Student: The target is GbsR, a MarR-family DNA-binding transcriptional regulator from Actinomycetes: MDEQLLDWVERVSAFLTEQYGQPPIAGRILGWLMICDPPEQSAAQIAGAIAASRASLTSNMRLLVGAGLVSKRTRRGERTTYFRMEDDAWERVIRARIASLASFRQLTKAGLDLAGRADPARLRDADRAFAWMAEVFEQAKGPGDA

The starting antibody Fv, with its heavy chain (HC) and light chain (LC) each numbered sequentially, is: VH: QVQLQESGPGLVKPSETLSLTCTVSGFSVALFILHWVRQAPGKGLEWLGVISAELGSLYNTPFTSRLTISVDTSKNQFSLKLSSVTAADTAVYYCARVNYGIFDHWGQGTLVTVSS VL: EIVLTQSPDFQSVTPKEKVTITCRASQSIGKYLHWYQQKPDQSPKLLIKHASTRESGIPSRFSGSGSGTDFTLTINSLEAEDAATYYCQQYNSYPYTFGQGTKLEIK

The predicted pose of the binder on its target:
Amino acid sequence: MDEQLLDWVERVSAFLTEQYGQPPIAGRILGWLMICDPPEQSAAQIAGAIAASRASLTSNMRLLVGAGLVSKRTRRGERTTYFRMEDDAWERVIRARIASLASFRQLTKAGLDLAGRADPARLRDADRAFAWMAEVFEQAKGPGDA
Amino acid sequence: QVQLQESGPGLVKPSETLSLTCTVSGFSVALFILHWVRQAPGKGLEWLGVISAELGSLYNTPFTSRLTISVDTSKNQFSLKLSSVTAADTAVYYCARVNYGIFDHWGQGTLVTVSS
Amino acid sequence: EIVLTQSPDFQSVTPKEKVTITCRASQSIGKYLHWYQQKPDQSPKLLIKHASTRESGIPSRFSGSGSGTDFTLTINSLEAEDAATYYCQQYNSYPYTFGQGTKLEIK
């Protein structure tokens, strides 16, 4: 693998580990599948590209396929399975994160009920911010729809 | 202050389902990666599985057919169900939060004994 | 899965001596390894993160080193309170795995 490509994949993986807390192997798979040519890769090609064992690849690929971020298929007449990043993979990740953040509003609303007449501005500001975020993304078209 | 606390029956009969709940405070279960780890008496630590909002759940290979991890955001809890238990499933069960790849907070653990 | 093998399994140590615990990974894990301390009837406590970074509040007598497949936890000048079981844990890939543990006792 080109050293510049490997360095880029490692930086993508480090970002995902730091921001989403997933193991670096999962991030390396995604980073490689974002930039690889051809866009479909066998397990052997991916393992070689990211310098991972087949066992580590298998476990972490299962997570990504189960989450709908990566698709797999077997070509006609072949036993080899190929993997490709889904076109909407990053939209799925972003929407899952936004949904998690929006669920915090259940707590801010409960807090406003508990505070009653005190009605603290700090809590109202938090509730309004998360309401705004949820509404913006609920009404937004995905990047593929534009 | 971040706290995690396991709860559930301490005794489960063989072939039945072990069910545990982790109740958390000081953070939202929706915003963190959550894990279950167990430790059989006198033995080492064994990772059971993980759940996150972005990627869903993944279970350690021996448990893929028997284990379910789920989250209840309205109660700020997450849970473990392990079906078809045997005496080999007797252990202290820990829930844990991961932050930046680190198990930074653990529950106190709860012993579950599988016995007739 | 990635197997972590610790050495020794057990060691009885005189206070103020240096203790070295090793952890060997079955494949390279970079520096994606943590060390935990577990005292009887307690949950594990993080000591060293990312192979070599001491967690806040951990005494300076604890240090970690290594990368790739070979890792070391060092306790300089052991104290009585350090009697515990020590575990390495890799976070390079799922499934997360732990070493089998090293139990330290004080003579």
């Amino acid at each position: 693998m080109d050293e510049q490509l490997l360095d880029w994949v490692e930086r993508v993986s480090a970002f995902l580990t730091e921001q989403y807390g997933q193991p670096p192997i999962a991030g390396r798979i995604l980073g490689w599948l974002m930039i690889c040519d051809p866009p479909e890769q066998s397990a052997a090609q991916i393992a070689g590209a990211i310098a991972a064992s087949r066992a580590s690849l298998t476990s972490n690929m299962r997570l990504l396929v189960g989450a709908g971020l990566v698709s797999k298929r077997t070509r006609r007449g072949e036993r080899t399975t190929y993997f490709r990043m889904e076109d909407d993979a990053w939209e799925r990740v972003i929407r899952a994160r936004i949904a998690s953040l929006a669920s915090f509003r259940q707590l801010t609303k409960a807090g406003l009920d508990l505070a009653g007449r005190a009605d603290p501005a700090r809590l109202r500001d938090a509730d309004r911010a998360f309401a705004w975020m949820a509404e913006v993304f609920e009404q937004a078209k995905g990047p593929g729809d534009a | 202050q971040v706290q995690l606390q396991e709860s559930g029956p301490g005794l489960v009969k063989p072939s039945e389902t072990l069910s545990l709940t982790c109740t958390v405070s000081g953070f939202s279960v929706a915003l963190f990666i959550l894990h279950w780890v167990r430790q059989a008496p006198g033995k080492g630590l064994e990772w059971l599985g993980v759940i996150s909002a972005e990627l869903g759940s993944l279970y350690n290979t021996p448990f893929t057919s028997r284990l379910t991890i789920s989250v209840d955001t309205s109660k700020n809890q997450f849970s473990l169900k392990l079906s078809s238990v045997t005496a080999a499933d007797t252990a202290v069960y820990y829930c844990a939060r991961v932050n930046y790849g680190i198990f930074d907070h653990w529950g106190q653990g709860t012993l579950v004994t599988v016995s007739s | 899965e990635i197997v972590l093998t610790q050495s020794p399994d057990f060691q009885s140590v005189t206070p103020k001596e240096k203790v070295t615990i090793t952890c060997r990974a079955s494949q390279s894990i970079g520096k994606y390894l943590h060390w935990y301390q577990q005292k009887p009837d307690q949950s594990p406590k993080l000591l060293i993160k990312h192979a070599s970074t001491r967690e806040s509040g951990i005494p300076s007598r604890f240090s970690g080193s290594g990368s790739g497949t070979d890792f070391t936890l060092t306790i300089n000048s052991l104290e009585a309170e350090d009697a515990a079981t020590y575990y390495c844990q890799q976070y390079n890939s799922y499934p997360y795995t732990f070493g089998q543990g090293t139990k330290l006792e004080i003579k």

Tutor: All the structures and binding outcomes we discuss are computed predictions, not measurements.

Student: Is binding gained or reduced with LC Y96K?

Tutor: Sharply reduced, the prediction says. LC Y96, in CDR-L3, only grazes the target's G21 and P23, yet with lysine the antibody has no reliable placement on the target. A charge may be hard to accommodate beside glycine and proline, which offer no countercharge.

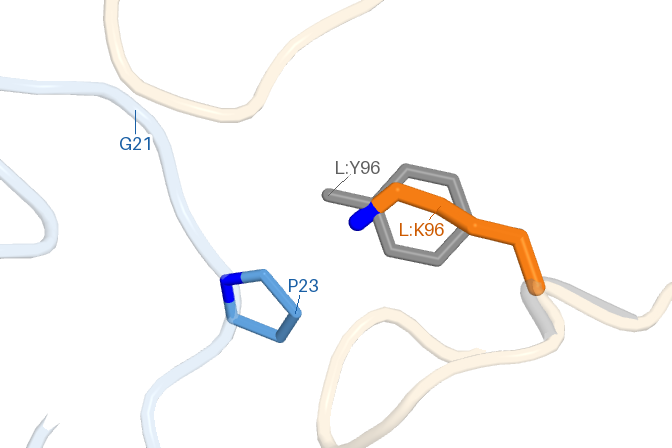
LC Y96K is overlaid on the parent pose near target G21 and P23, with the old side chain gray, the new one orange and target residues blue. These views use one predicted model apiece and draw its polar contacts as dashes; only those that persist from model to model count as bonds in the text.

Student: Would the HC L58P variant outcompete the parent sequence for the target?

Tutor: No, it is predicted to lose badly. HC L58 in CDR-H2 rests against target L63, and the variant has no convincing bound structure. Proline probably gives up that hydrophobic contact, and its ring may also distort the backbone.

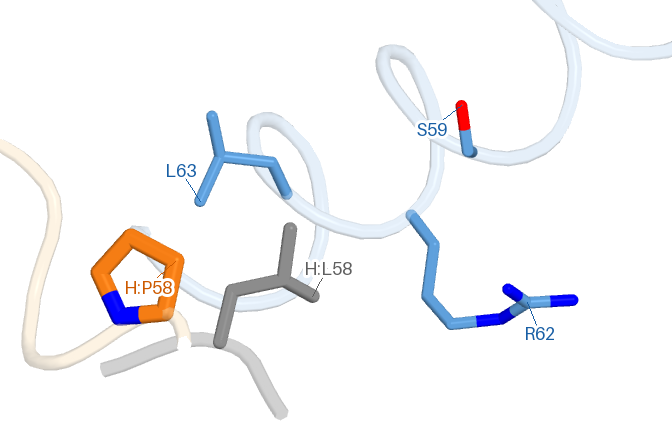
HC L58P is shown with target S59, R62 and L63.

Student: Consider HC E54W. Does it raise, lower, or preserve binding?

Tutor: It greatly lowers predicted binding. HC E54, also in CDR-H2, lies against target Y20 and forms a salt bridge with target R97. Tryptophan is bulkier and cannot supply that charge pairing, which may be why no dependable complex emerges.

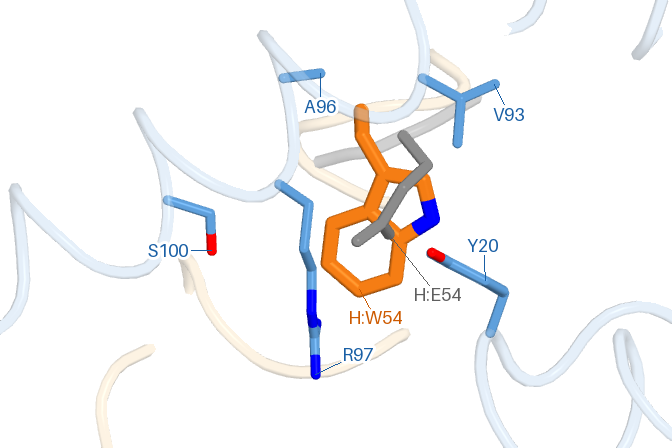
HC E54W is shown with target Y20, V93, A96, R97 and S100.

Student: Is binding gained or reduced with HC L55M/L58Q?

Tutor: Heavily reduced in the model. HC L55 nestles among the target's Q22, L63, L64, A67 and L69, and HC L58 also meets L63. The variant cannot be placed with confidence. Flexible methionine and polar glutamine may suit this mostly hydrophobic patch less well, but their effects cannot be separated.

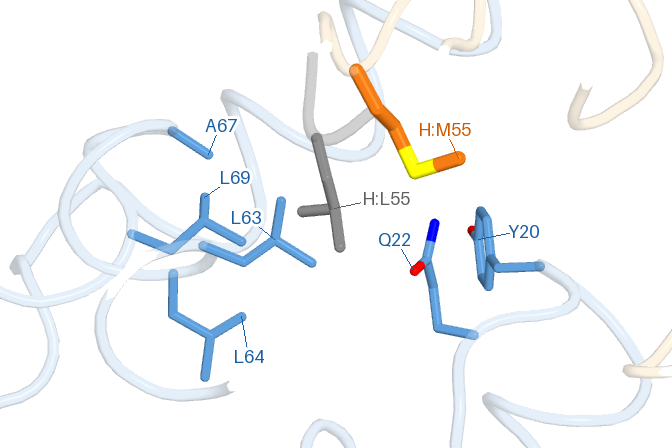
HC L55M is overlaid on the parent pose among target Y20, Q22, L63, L64, A67 and L69.

Student: Would LC Y32H outcompete the parent sequence?

Tutor: No, it is expected to fall far behind. LC Y32 in CDR-L1 sits against target P24, while the histidine variant has no clear binding arrangement. Aromatic rings often pack well on proline, but histidine's smaller, more polar ring may be a poor substitute.

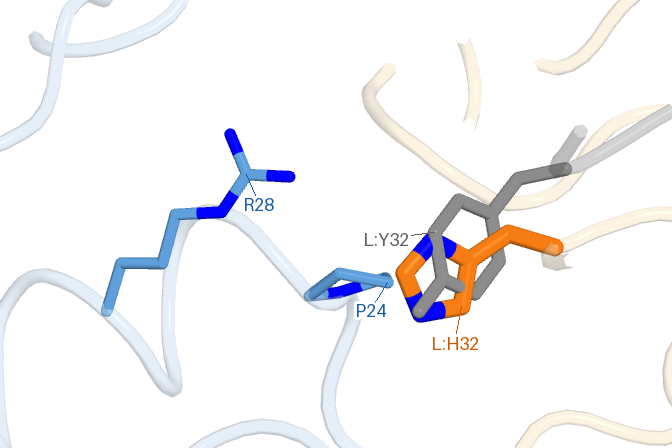
LC Y32H is shown with target P24 and R28.

Student: Take LC Q27T/P95Y. Does it raise, lower, or preserve binding?

Tutor: It lowers computed binding severely. LC Q27 in CDR-L1 hydrogen bonds to target S53, and LC P95 in CDR-L3 just brushes target S59. The variant yields no trustworthy complex. Threonine might be too short for the bond, or replacing proline might reshape CDR-L3; either mutation could be responsible.

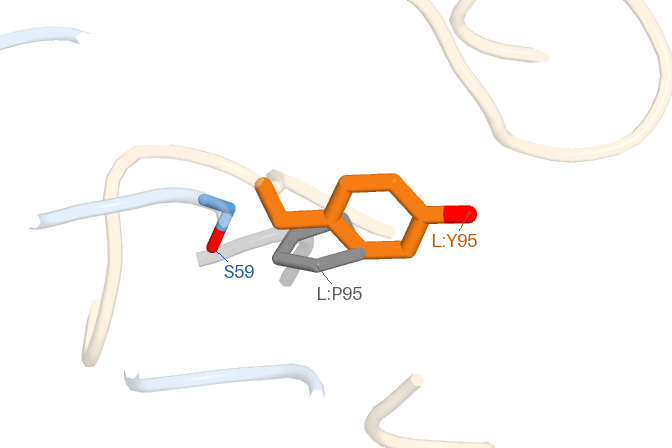
LC P95Y is shown with target S59.

Student: Does HC A30E gain or lose binding?

Tutor: It is predicted to lose a great deal. HC A30 in CDR-H1 fits against target S100 and hydrogen bonds to it through its backbone. With glutamate, the binding geometry becomes uncertain. Such a close approach may leave little room for a longer, charged side chain.

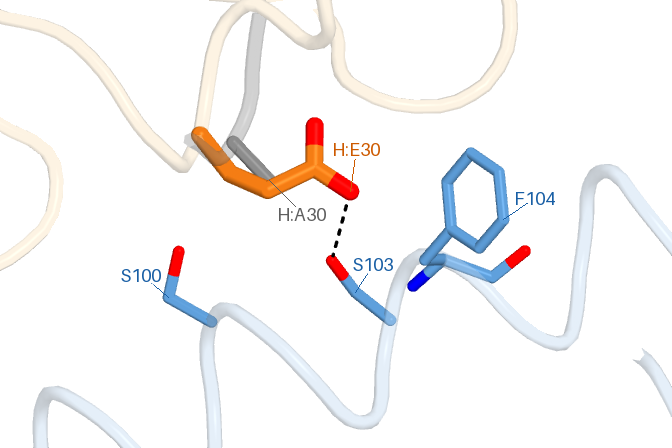
HC A30E is shown with target S100, S103 and F104.

Student: Would LC Y32F beat the parent sequence to the target?

Tutor: Plausibly not; they are modelled as evenly matched, so the parent sequence stays. Phenylalanine keeps the contact with target P24, suggesting that the hydroxyl is dispensable. Elsewhere, HC S52 and LC Y94 lose hydrogen bonds to target Q22, and HC L55 loses contact with target L64, at no evident net cost.

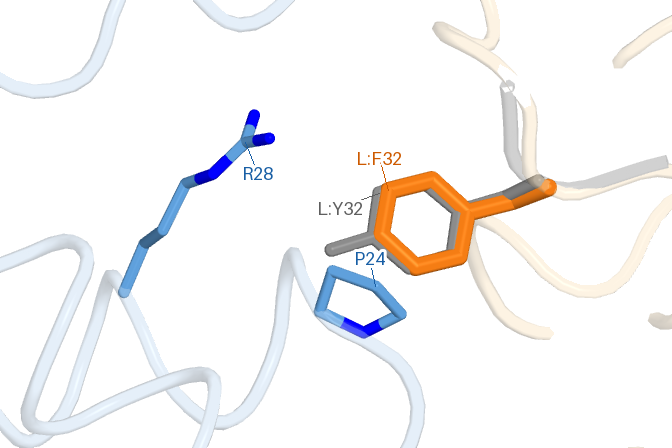
LC Y32F is shown with target P24 and R28.

Student: Consider LC Y32R. Is binding raised, lowered, or preserved?

Tutor: Lowered drastically in the prediction, which finds no credible bound arrangement. Arginine replaces the ring on target P24 with a flexible, charged chain that target R28 might repel. Together, these substitutions suggest that the position prefers a largely nonpolar, six-membered ring.

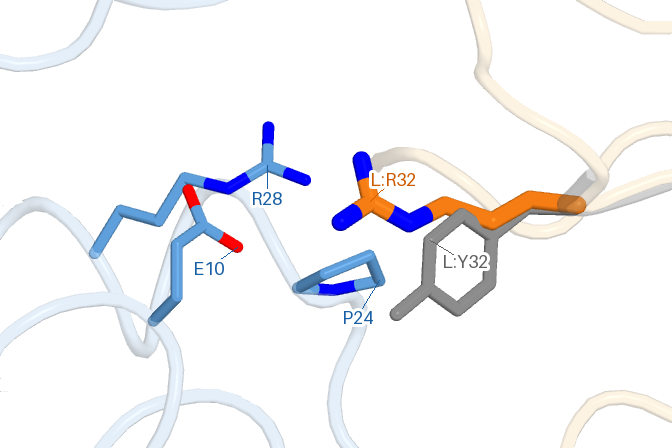
LC Y32R is overlaid on the parent pose near target E10, P24 and R28.

Student: Is binding gained or reduced with HC Y100K?

Tutor: Gained, according to the model, and the mutation joins the parent sequence. Both tyrosine and lysine at this CDR-H3 position lie against target E18. A positive charge plausibly complements that glutamate better, although no salt bridge is predicted and the contacts alone do not explain the gain.

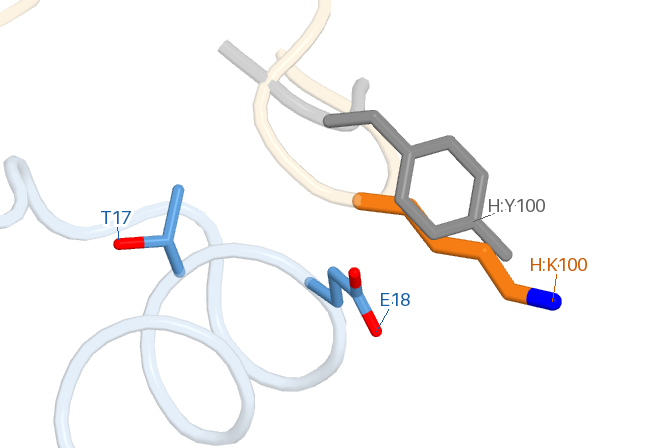
HC Y100K is shown with target T17 and E18.

Student: Would adding HC L55F outcompete this new parent sequence?

Tutor: Yes, it is predicted to, and it is carried forward. Phenylalanine keeps leucine's contacts with target Q22, L63, L64 and L69, and trades A67 for Y20. The larger ring may fill this hydrophobic patch more completely. Nearby, HC E54 gains packing against target A96 and R97, and HC L58 against target R62, while target Q22 loses its contact with HC I33 and its hydrogen bond with HC S52.

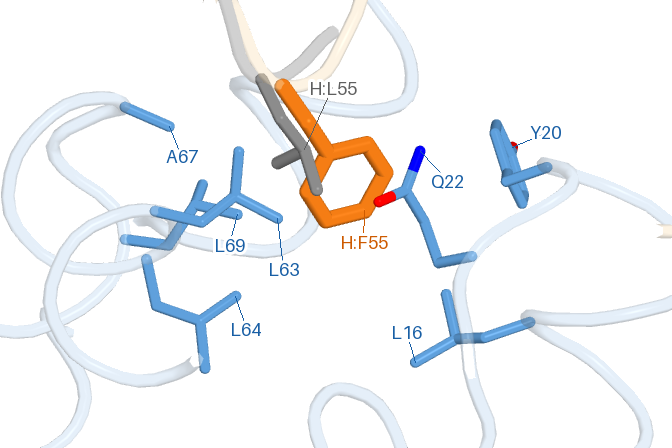
HC L55F is shown with target L16, Y20, Q22, L63, L64, A67 and L69.

Student: Consider HC S57T. Does it raise, lower, or preserve binding?

Tutor: It roughly preserves predicted binding and is not kept. Serine and threonine both only skim target L63 from CDR-H2, so the added methyl group probably has little to engage. HC A30 loses its packing against target S100 without an apparent penalty.

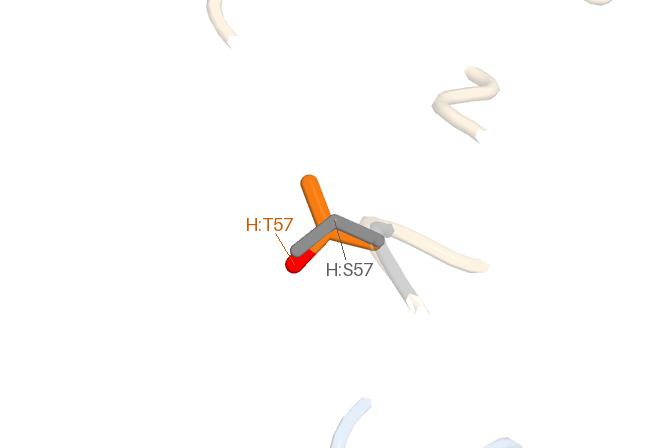
HC S57T is shown, with no target residue near enough to draw.

Student: Is binding gained or reduced with LC N92V/S93R?

Tutor: Reduced in the model, so the parent sequence stands. In CDR-L3, LC V92 keeps asparagine's backbone-to-backbone hydrogen bond with target I25 and adds contact with target P24. LC R93 lies against target I25 and S56, but lacks serine's hydrogen bonds to target S56 and N60. LC Q27 also loses its bonds to target S53 and S56, while HC L58 picks up target S59. The lost hydrogen bonds may outweigh the new packing, though neither mutation is seen alone.

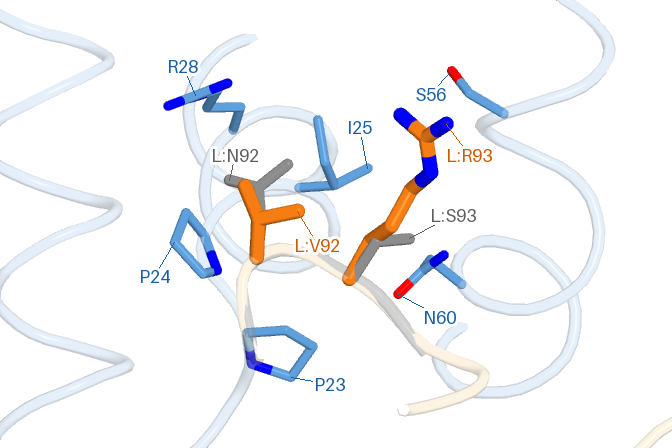
LC N92V/S93R is shown with target P23, P24, I25, R28, S56 and N60.

Student: Would LC N92L/Y96L outcompete the parent sequence?

Tutor: Yes, the prediction favors it, and both mutations enter the parent sequence. LC L92 retains the backbone bond with target I25 and adds packing against target P24 and I25. LC L96 gives up tyrosine's contact with target P23 and has no lasting contact of its own. LC Y91 now meets that proline and hydrogen bonds to the backbone of target G21, and LC Y94 gains packing against target N60. HC E54 loses packing against target R97, and LC Q27 its bond to target S56. LC L92 may add hydrophobic surface while the smaller, uncharged LC L96 makes room for LC Y91, but the credit belongs to the pair.

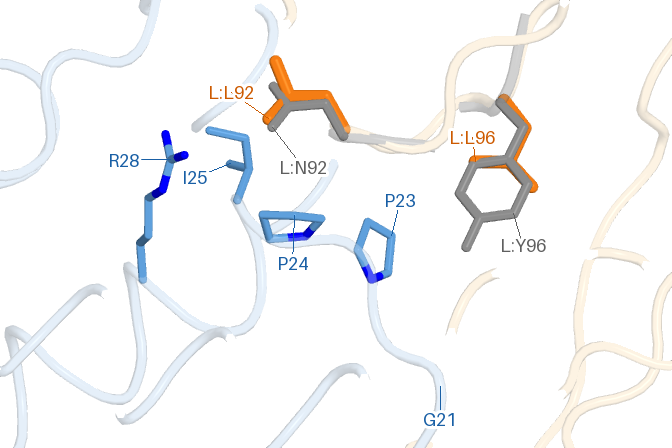
LC N92L/Y96L is shown with target G21, P23, P24, I25 and R28.

Student: Take LC Q27Y. Does it raise, lower, or preserve binding?

Tutor: It leaves computed binding about the same and is not adopted. LC Q27 now only grazes target S53 and S56, whereas tyrosine settles against S53. Laying a ring on such a small polar residue probably earns little.

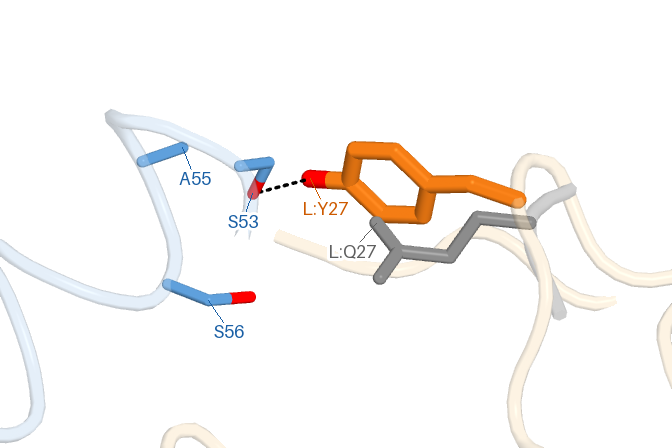
LC Q27Y is shown with target S53, A55 and S56.

Student: Is binding gained or reduced with HC I33L?

Tutor: Neither; it is predicted to be essentially unchanged, so isoleucine stays. HC I33 in CDR-H1 contacts target Y20 and G21, while leucine contacts G21 and Q22, and HC F55 loses touch with target L30. These similar side chains seem to exchange contacts of similar worth.

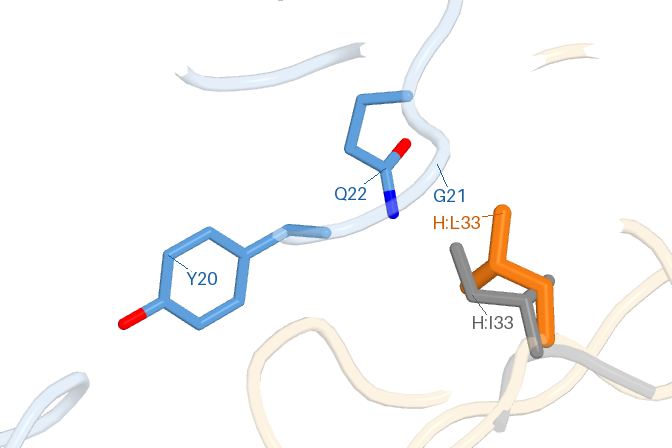
HC I33L is shown with target Y20, G21 and Q22.

Student: Which variant ranks best overall?

Tutor: The one combining HC L55F/Y100K with LC N92L/Y96L. It is predicted to bind far better than the starting antibody, and its interface is modelled with confidence. Its sequence is: VH: QVQLQESGPGLVKPSETLSLTCTVSGFSVALFILHWVRQAPGKGLEWLGVISAEFGSLYNTPFTSRLTISVDTSKNQFSLKLSSVTAADTAVYYCARVNKGIFDHWGQGTLVTVSS VL: EIVLTQSPDFQSVTPKEKVTITCRASQSIGKYLHWYQQKPDQSPKLLIKHASTRESGIPSRFSGSGSGTDFTLTINSLEAEDAATYYCQQYLSYPLTFGQGTKLEIK

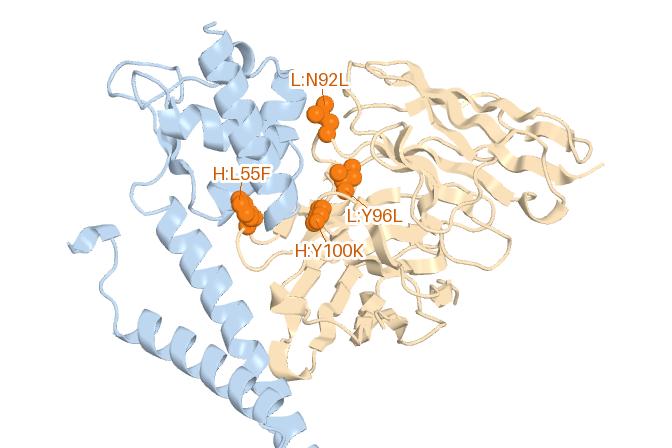
The whole final complex is shown with the target pale blue, the antibody pale orange and side chains that differ from the start as orange spheres.

Student: What does this target want from a binder?

Tutor: On the heavy chain, the predictions favor hydrophobic side chains around target L63: an aromatic ring at HC 55, reaching toward target Y20, and leucine at HC 58. They also favor complementary charges, with HC E54 facing target R97 and HC K100 beside target E18. HC 30 does well small against target S100, and HC 33 accepts isoleucine or leucine.

On the light chain, they favor nonpolar cover for target P23, P24 and I25: tyrosine or phenylalanine at LC 32, and leucines together at LC 92 and 96, with LC Y91 meeting P23. Hydrogen bonds complete that surface, from the LC 92 backbone to target I25, from LC S93 to target S56 and N60, and from LC Y94 to target Q22 and N60.

They disfavor glutamate at HC 30, tryptophan at HC 54, proline at HC 58, histidine or arginine at LC 32, and lysine at LC 96. HC L55M/L58Q, LC Q27T/P95Y and LC N92V/S93R are disfavored as pairs. Broadly, the predictions favor adding charge only where the target offers an opposite one, and extending hydrophobic contact while keeping the salt bridge and the CDR-L3 hydrogen bonds.